# A minibinder against UPF0225 protein E2F46_09885

Our target is the bacterial UPF0225 protein E2F46_09885, or possibly one domain of it.

Target sequence: MADTCPCGTGRGYAACCGPLHEGSPAPDAEALMRSRYSAYVLEDAAYLLRSWHASTRPADLSFDEPPARKPAWLKLEVKSHAATGEDTAEVIFVARYRIGGGSVVRMREHSRFVREGGRWFYLDAVVD

Starting binder: SAFKEAEELYEIAIRKAKKHKNKGELEKRANEIKSLLDSGMDPDEVLKMLEKFIVVHLKFGAHQ

This is the structural model for those sequences.
């Protein structure tokens, strides 16, 4: 296992996203979002599906694109994290990636999260 | 060829789109990209559109 967490906090994976991937509930929506980014880097479809709210969850998630068409994830920056209610929150982040020898692509997402049964789940993205 | 690669990536994209609850909108978008290919758009540009669609709209999937 690499020493640093893919999500870019500077902490080791075992002290950052690893426990969440092993089943610990995320303490807040930002931690959940970071753990999902790490899961995309690690191609952990099971974690992505179980951390996705059932109302919006796809039936399946696969990482079967040809290697030449897969992103190399370069950097994650969390721009804002705010509670929007007792059990709701939103995170705005920017991720940068590259596919093959192509240009760096900047992806911004405004994501919504809900807490149910003491656990945070990813809901969807806001179009803004 | 880049054209054949774009057709193959489209098939992957449409299969993934069908797994989402908003599959109608996602399939429509994938088909719009395919129609650009069929209308003669540079296949390398179509590949970039499909790559972005897969990452942004299908993998992070919930932005819709």
């Amino acid at each position: 296992m690499a020493d640093t967490c893919p999500c870019g906090t500077g902490r080791g994976y075992a002290a950052c996203c690893g426990p969440l991937h092993e089943g610990s509930p995320a303490p807040d929506a930002e931690a959940l979002m970071r753990s999902r980014y790490s899961a995309y880097v690690l191609e952990d479809a099971a974690y992505l599906l179980r951390s996705w709210h059932a109302s919006t969850r796809p039936a399946d998630l696969s990482f079967d694109e040809p290697p030449a068409r897969k992103p190399a994830w370069l950097k994650l920056e969390v721009k804002s994290h705010a509670a929007t209610g007792e059990d709701t929150a939103e995170v705005i982040f920017v991720a940068r990636y590259r596919i093959g020898g192509g240009s760096v692509v900047r992806m911004r997402e405004h994501s919504r999260f809900v807490r149910e049964g003491g656990r945070w789940f990813y809901l969807d993205a806001v179009v803004d | 060829s880049a054209f054949k690669e774009a057709e193959e990536l489209y098939e992957i994209a449409i299969r993934k789109a069908k797994k989402h609850k908003n599959k109608g909108e996602l399939e429509k978008r994938a088909n719009e990209i395919k129609s650009l290919l069929d209308s003669g758009m540079d296949p390398d540009e179509v590949l970039k559109m499909l790559e972005k669609f897969i990452v942004v709209h299908l993998k992070f999937g919930a932005h819709q």

Every structure here is modelled, so take each effect on binding as a prediction, not a measurement.

## The binder's first helix and the loop beyond

We begin with L9V/I12Y, and predicted binding is greatly weakened relative to the baseline, our best design so far. Binder Val9 meets target Arg69 as leucine did. Tyr12 still lies against target Glu65 and adds hydrogen bonds to it and Asp64. But binder Lys16 loses part of its hold on Ser62 and Glu65, and Glu5 loses its salt bridge to Arg69. The new bonds may come at the expense of existing ones.

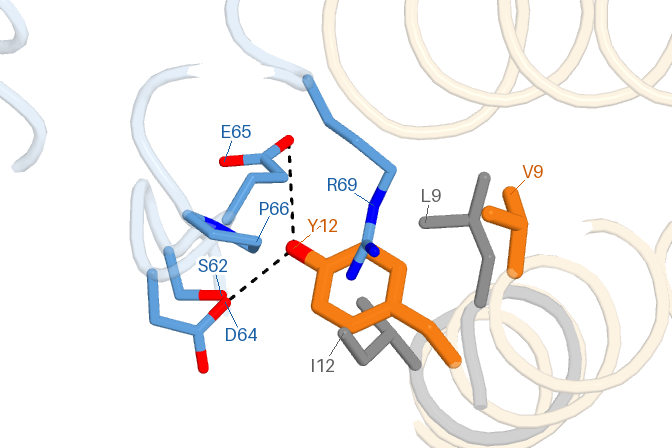
I12Y and L9V near target Ser62, Asp64, Glu65 and Arg69, with old side chains gray, new ones orange and target residues blue. Dashes in these pictures mark polar contacts in a single prediction; the text follows the consensus of the predictions, so the two can differ.

For L9I/K21R, again on the starting binder, the computed outcome is strongly negative. Ile9 keeps target Arg69 and also reaches Pro66. In the binder's loop, Lys21 touches target Ser55 and Thr56, whereas arginine keeps only Thr56. Such small shifts hardly explain so large a drop.

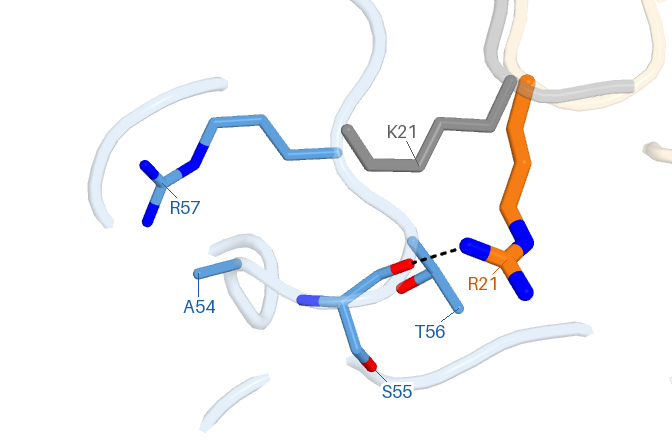
K21R beside target Ser55, Thr56 and Arg57.

## The binder's third helix

The E51D/K52E variant's predicted affinity is higher than the baseline's. The shorter Asp51 keeps the salt bridge to target Arg69 and the contact with Ile99, while giving up packing against the arginine. Binder residue 52 only grazes target Tyr97 with either charge, and binder Glu5 lets go of Arg69. The contacts do not explain the gain. Both substitutions go into the new baseline.

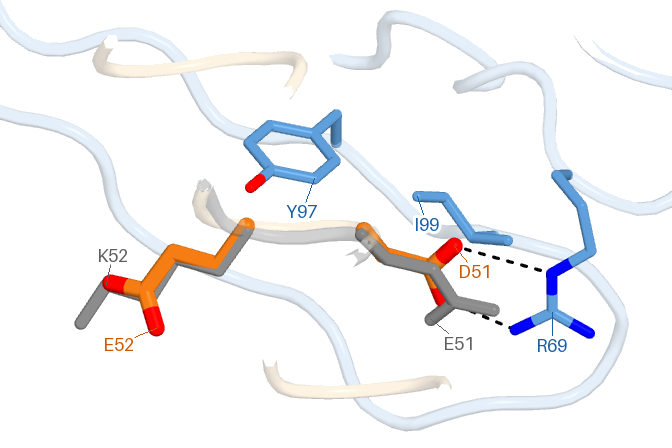
E51D and K52E with target Arg69, Tyr97 and Ile99.

With I54M/V55Y, the prediction is for greatly weakened binding. Met54 retains target Glu65. Binder Val55 sits against target Pro71, Trp73 and Tyr97, and the larger tyrosine loses Tyr97. Binder Ile12 and Lys16 also stop packing against Glu65, and Lys19 trades a backbone bond for a salt bridge. Perhaps the added bulk shifts the whole binder.

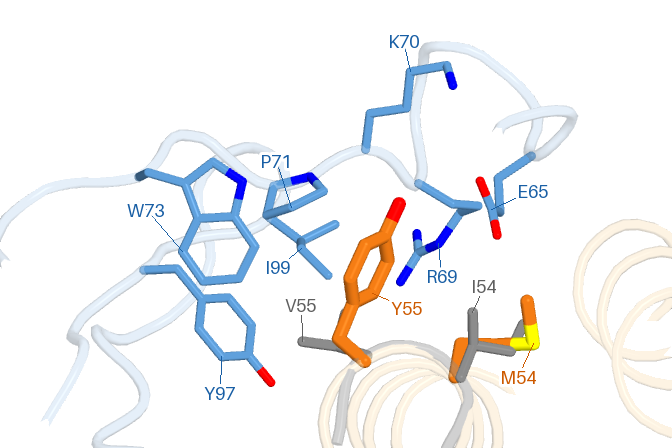
V55Y and I54M among target Glu65, Pro71, Trp73 and Tyr97.

Set R15Y/V56W against the baseline, and the computed outcome is negative. Binder Arg15 pairs with target Asp64, while tyrosine finds no lasting partner. Trp56, for all its size, reaches only target Met107, as valine does. The lost charge pair is a plausible cause, though it is not tested alone.

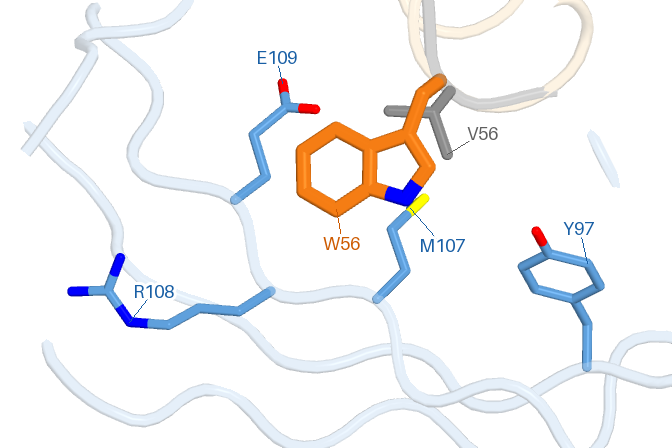
V56W near target Tyr97, Met107 and Glu109.

## Around the target's hydrophobic patch

K19M/F60V seems to leave predicted affinity about where it is. Binder Met19 preserves the backbone hydrogen bond to target Ala59 and the contact with Asp60, neither of which requires a charge. Val60 loses the backbone bond to target Tyr122 but touches the same patch as phenylalanine: Tyr40, Trp73, Phe93 and Met107. A ring appears optional here. We keep the baseline.

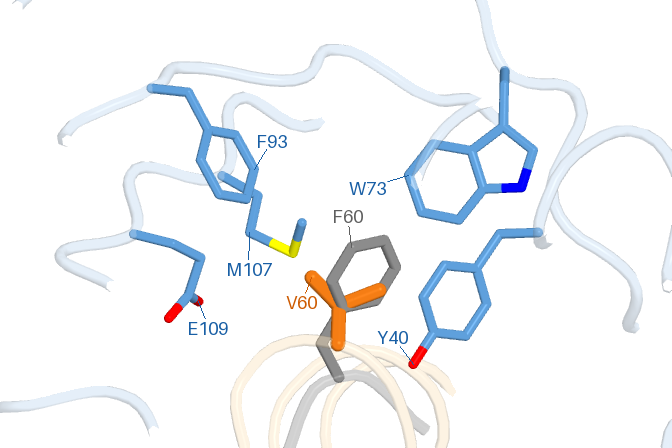
F60V against target Tyr40, Trp73, Phe93 and Met107.

Under R15K/H20D/L47D/F60Y, predicted binding is greatly weakened. The model cannot place this binder reliably, so we know only the old contacts: binder Arg15 with target Asp64, His20 with Pro58, Leu47 with Arg69, and Phe60 with the hydrophobic patch. Adding charges and a hydroxyl at packing positions could be costly, but we cannot single one out.

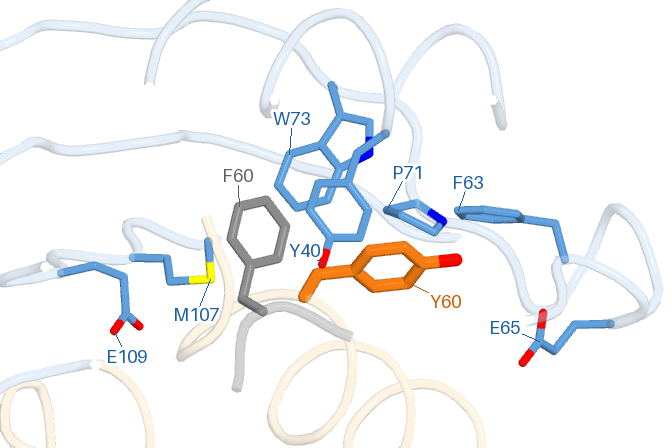
F60Y with target Tyr40, Phe63, Trp73 and Met107.

For K59L/F60I, the computed outcome is positive for binding. Leu59 gives up lysine's salt bridge to target Glu65 and its packing against Tyr40, but keeps the backbone bond to Tyr40 and the contact with Phe63. Ile60 retains Tyr40, Met107 and the bond to Tyr122, losing Trp73 and Phe93.

Elsewhere, binder Lys21 gains a bond to the backbone of target Arg57, Ala62 meets Ala125, and Val56 moves from Met107 to Val127. Leucine may suit these aromatic surroundings better than a charge, though the credit belongs to the pair. This becomes our baseline.

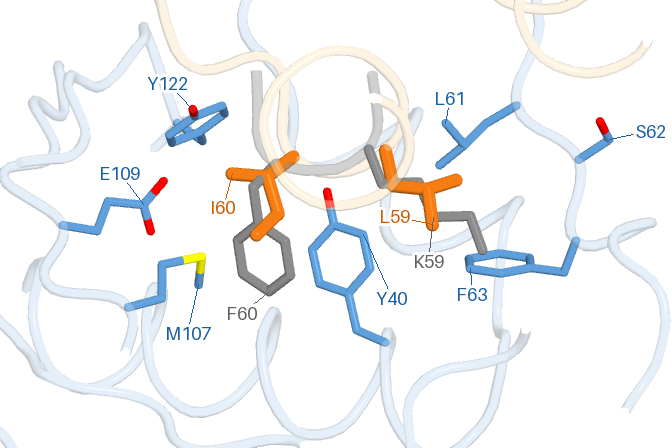
F60I and K59L near target Tyr40, Phe63, Met107 and Tyr122.

## The target's long loop

The K16T/V56F variant's expected affinity is far below the baseline's, and no dependable binding arrangement emerges. Binder Lys16 normally hydrogen-bonds to target Ser62 and forms salt bridges with Asp64 and Glu65. Threonine has neither that reach nor that charge. Phe56 also adds bulk where valine meets target Val127, so either could be responsible.

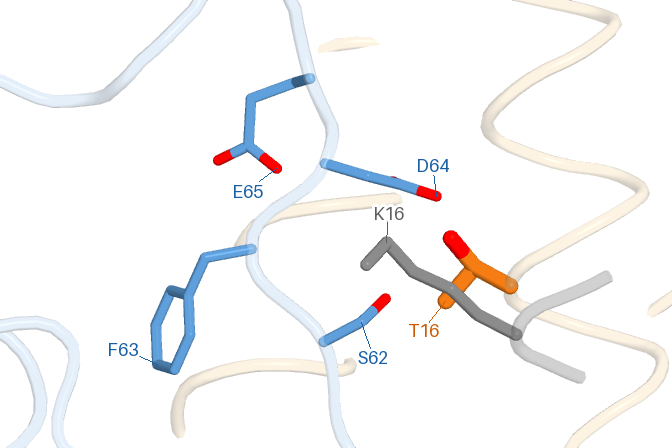
K16T beside target Ser62, Asp64 and Glu65.

With L9V/H20F/K21R/D51S, the predicted call is weakened binding. Binder Val9 still meets target Arg69, and Phe20 adds Trp52 to its Pro58 contact. Arg21 bonds to the backbone of Ser55 instead of Arg57 and leaves Thr56. Ser51 keeps Ile99 but loses the salt bridge to Arg69. The polar losses may outweigh the added packing.

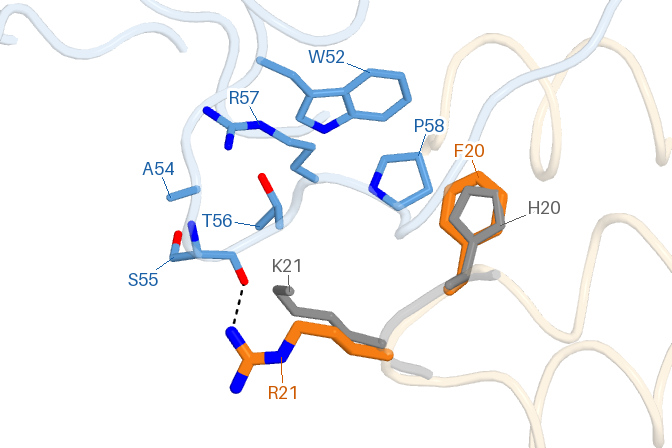
K21R and H20F along target Trp52, Ser55, Thr56, Arg57 and Pro58.

D51Y/V56I computes as strongly negative against the baseline. Binder Tyr51 lies against target Arg69 and Ile99 with no salt bridge, and Ile56 switches from Val127 to Met107. Binder Leu9 loses Arg69, and Lys21 loses its bond to Arg57. Like the serine before it, this suggests that position 51 benefits from an acid.

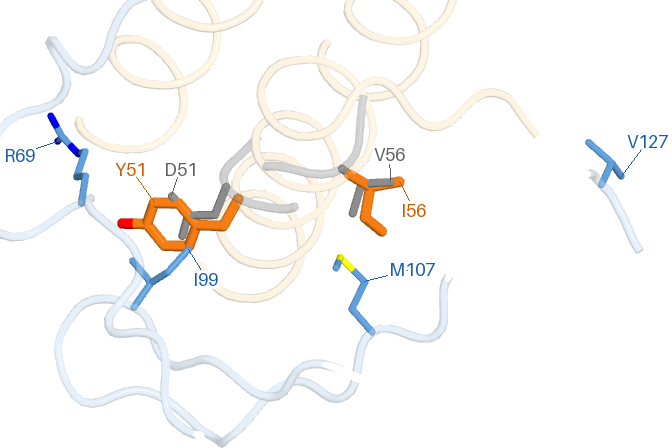
D51Y and V56I with target Arg69, Ile99, Met107 and Val127.

## Helix 3 and the binder's tail

For I60F/A62G, predicted affinity appears much the same as the baseline's. Phe60 recovers target Trp73 and Phe93, but Gly62, lacking a methyl group, only brushes Ala125. Binder His63 loses its backbone bond to Ala125, and Val56 returns from Val127 to Met107. Gains in the patch may cancel losses in the tail, and the baseline stays.

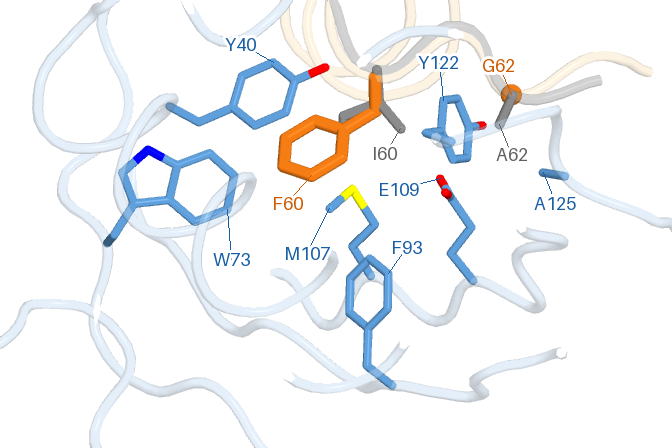
I60F and A62G near target Tyr40, Trp73, Phe93, Met107 and Ala125.

L47S/L58F greatly weakens predicted binding. Binder Leu47 rests against target Arg69, which the small serine scarcely reaches. Phe58, like leucine, makes only glancing contact. Farther away, binder His20 loses target Pro58, Lys19 loses its backbone bond to Ala59, and Lys16 stops packing against Glu65. Some new contacts form, but the binder seems to sit differently along the target's loop.

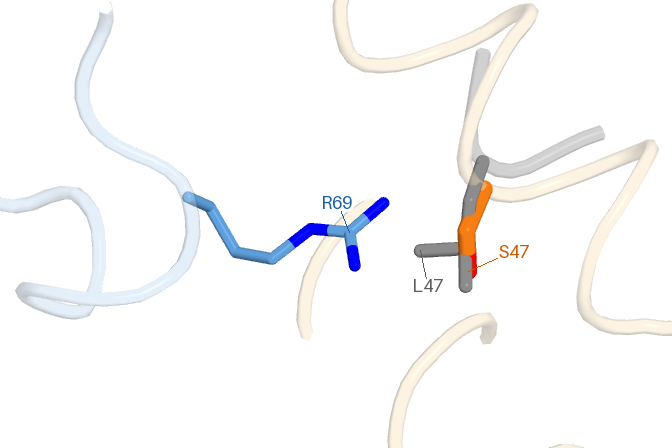
L47S next to target Arg69.

The computed outcome for L47A/E52K/L58Y/A62V is strongly negative, with the binder's placement left uncertain. Ala47 shortens the side chain that meets target Arg69, and Val62 enlarges the one against Ala125. Binder positions 52 and 58 have little target contact to lose. This time, as before, trimming Leu47 comes with an aromatic at 58, so their effects remain tangled.

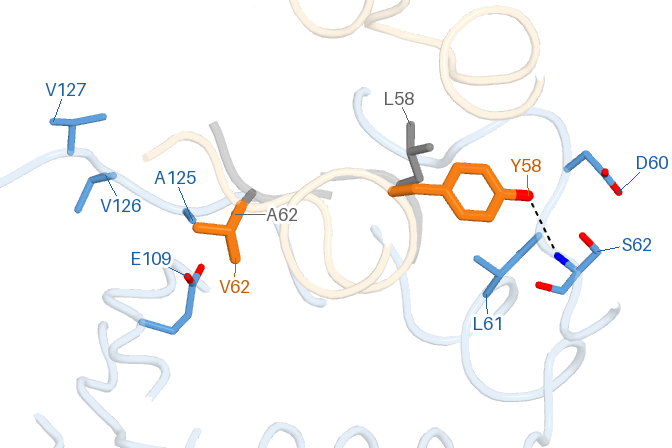
L58Y and A62V near target Leu61, Ser62, Ala125 and Val127.

K21M/L59D has far lower predicted affinity than the baseline, and again we have no trustworthy complex. Methionine removes the amine of binder Lys21, which sits by target Ser55, Thr56 and Arg57. Asp59 puts a negative charge where leucine meets target Phe63, near Glu65. Repulsion and the cost of burying an acid are reasonable guesses.

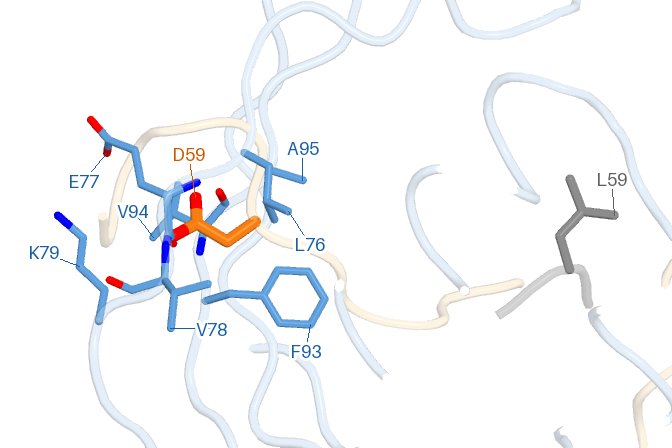
L59D, with the variant laid onto the earlier design's pose and target Leu76, Glu77, Val78, Lys79 and Phe93 drawn.

## Across both faces of the interface

With K16Y/L47D/I60F/A62E, predicted binding is weakened. Binder Tyr16 hydrogen-bonds along target Ser62, Asp64 and Glu65 but cannot make lysine's salt bridges. Asp47 gains one with Arg69, and binder Lys19 gains one with Asp60. Phe60 regains Trp73 and Phe93, and Glu62 keeps Ala125, while binder Lys21 loses Arg57. Plenty of contacts form, yet perhaps they cannot replace the charge at 16.

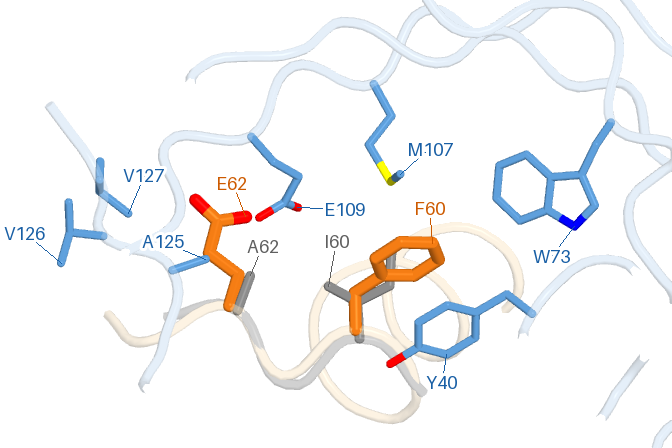
I60F and A62E with target Tyr40, Trp73, Met107 and Ala125.

A2L/I14M/D44K/I60F computes as positive for binding. Binder positions 2, 14 and 44 make no persistent target contact, before or after. Phe60 again reaches target Trp73 and Phe93, now with Ala62 left in place. Binder Val56 adds Met107, and His63 gains a backbone bond to Val127. Fuller packing with an intact tail may explain the gain, although the other substitutions could act through the binder's fold or charge. All four carry forward.

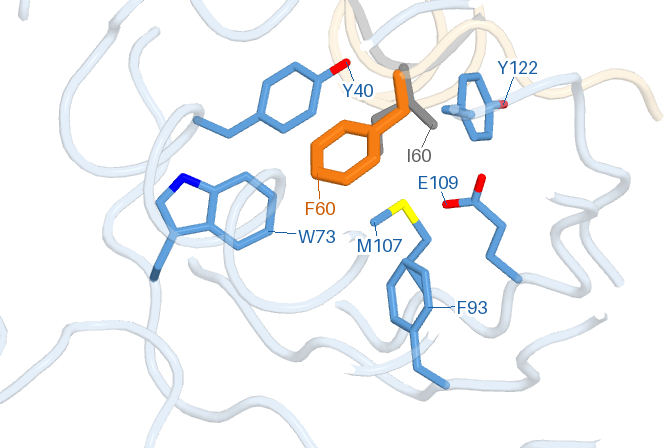
I60F among target Tyr40, Trp73, Phe93, Met107 and Tyr122.

The K16M/K21S variant's expected affinity is far below this new baseline's. Binder Met16 only skims target Ser62, losing lysine's hydrogen bonds and salt bridges. Ser21 no longer holds Ser55, Thr56 or Arg57, and binder Ile12 slides from Glu65 to Asp64. Methionine has roughly lysine's length, which suggests that reach alone is insufficient at 16, though position 21 may share the blame.

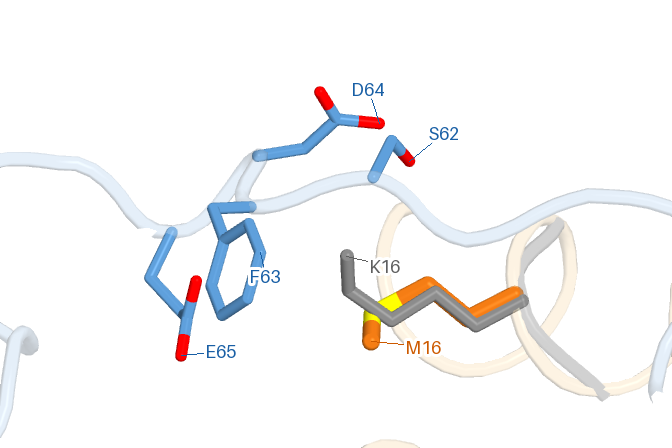
K16M beside target Ser62, Asp64 and Glu65.

For H20V/V55R/F60L/G61F, the prediction is greatly weakened binding. Binder Val20 loses target Pro58. Arg55 keeps valine's partners and adds a bond to the backbone of Arg69. Leu60 loses Phe93 and moves its backbone bond from Tyr122 to Tyr40, while Phe61 reaches Phe93, Met107 and Glu109. Binder Lys21, Val56 and Ala62 lose Arg57, Val127 and Ala125 respectively, so the new bulk may be displacing established contacts.

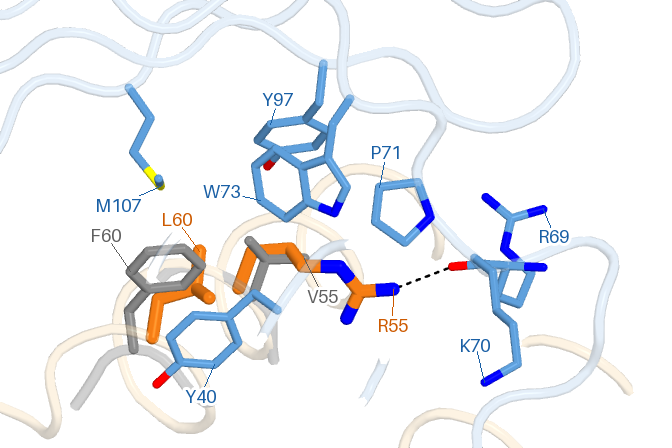
F60L and V55R near target Tyr40, Arg69, Pro71, Trp73 and Met107.

## The interface as a whole

The best design overall is the one made with A2L/I14M/D44K/I60F. It differs from the start by A2L/I14M/D44K/E51D/K52E/K59L, since position 60 has returned to phenylalanine. It is predicted to bind far better than the starting binder, and its interface is modelled with confidence.

Final binder: SLFKEAEELYEIAMRKAKKHKNKGELEKRANEIKSLLDSGMDPKEVLKMLDEFIVVHLLFGAHQ

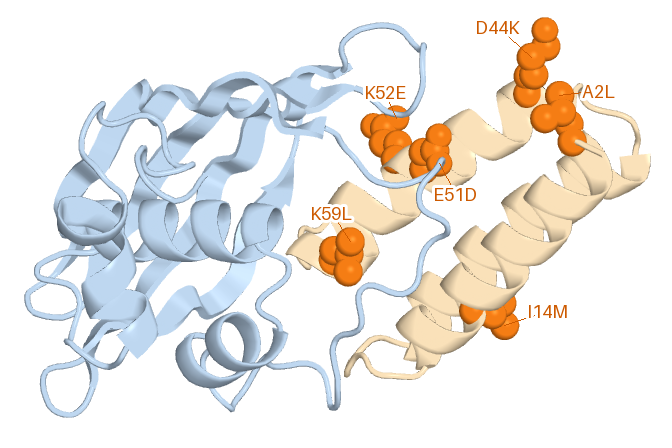
The final complex, with the target pale blue, the binder pale orange and side chains that differ from the start as orange spheres.

So what does this target want? Substitutions always come in groups here, so these preferences are inferences. On the target's hydrophobic patch of Tyr40, Trp73, Phe93 and Met107, the predictions favor a nonpolar residue at binder position 60. Phenylalanine covers it well, though valine and isoleucine are tolerated. Nearby, they favor Leu59 against target Phe63, compact valines at 55 and 56, and Ala62 against target Ala125, with His63 bonding to the backbone of that strand.

Along the target's long loop, the predictions favor complementary charges: binder Arg15 and Lys16 facing Asp64 and Glu65, and Asp51 facing Arg69, with Leu47 alongside. They also favor keeping binder His20 against target Pro58 and Lys21 by Ser55 to Arg57.

They argue against removing those charges, placing an acid at binder position 59, or adding bulk at 12, 55, 56, 58 or 61. Above all, be wary of a new contact that comes with the loss of established ones elsewhere.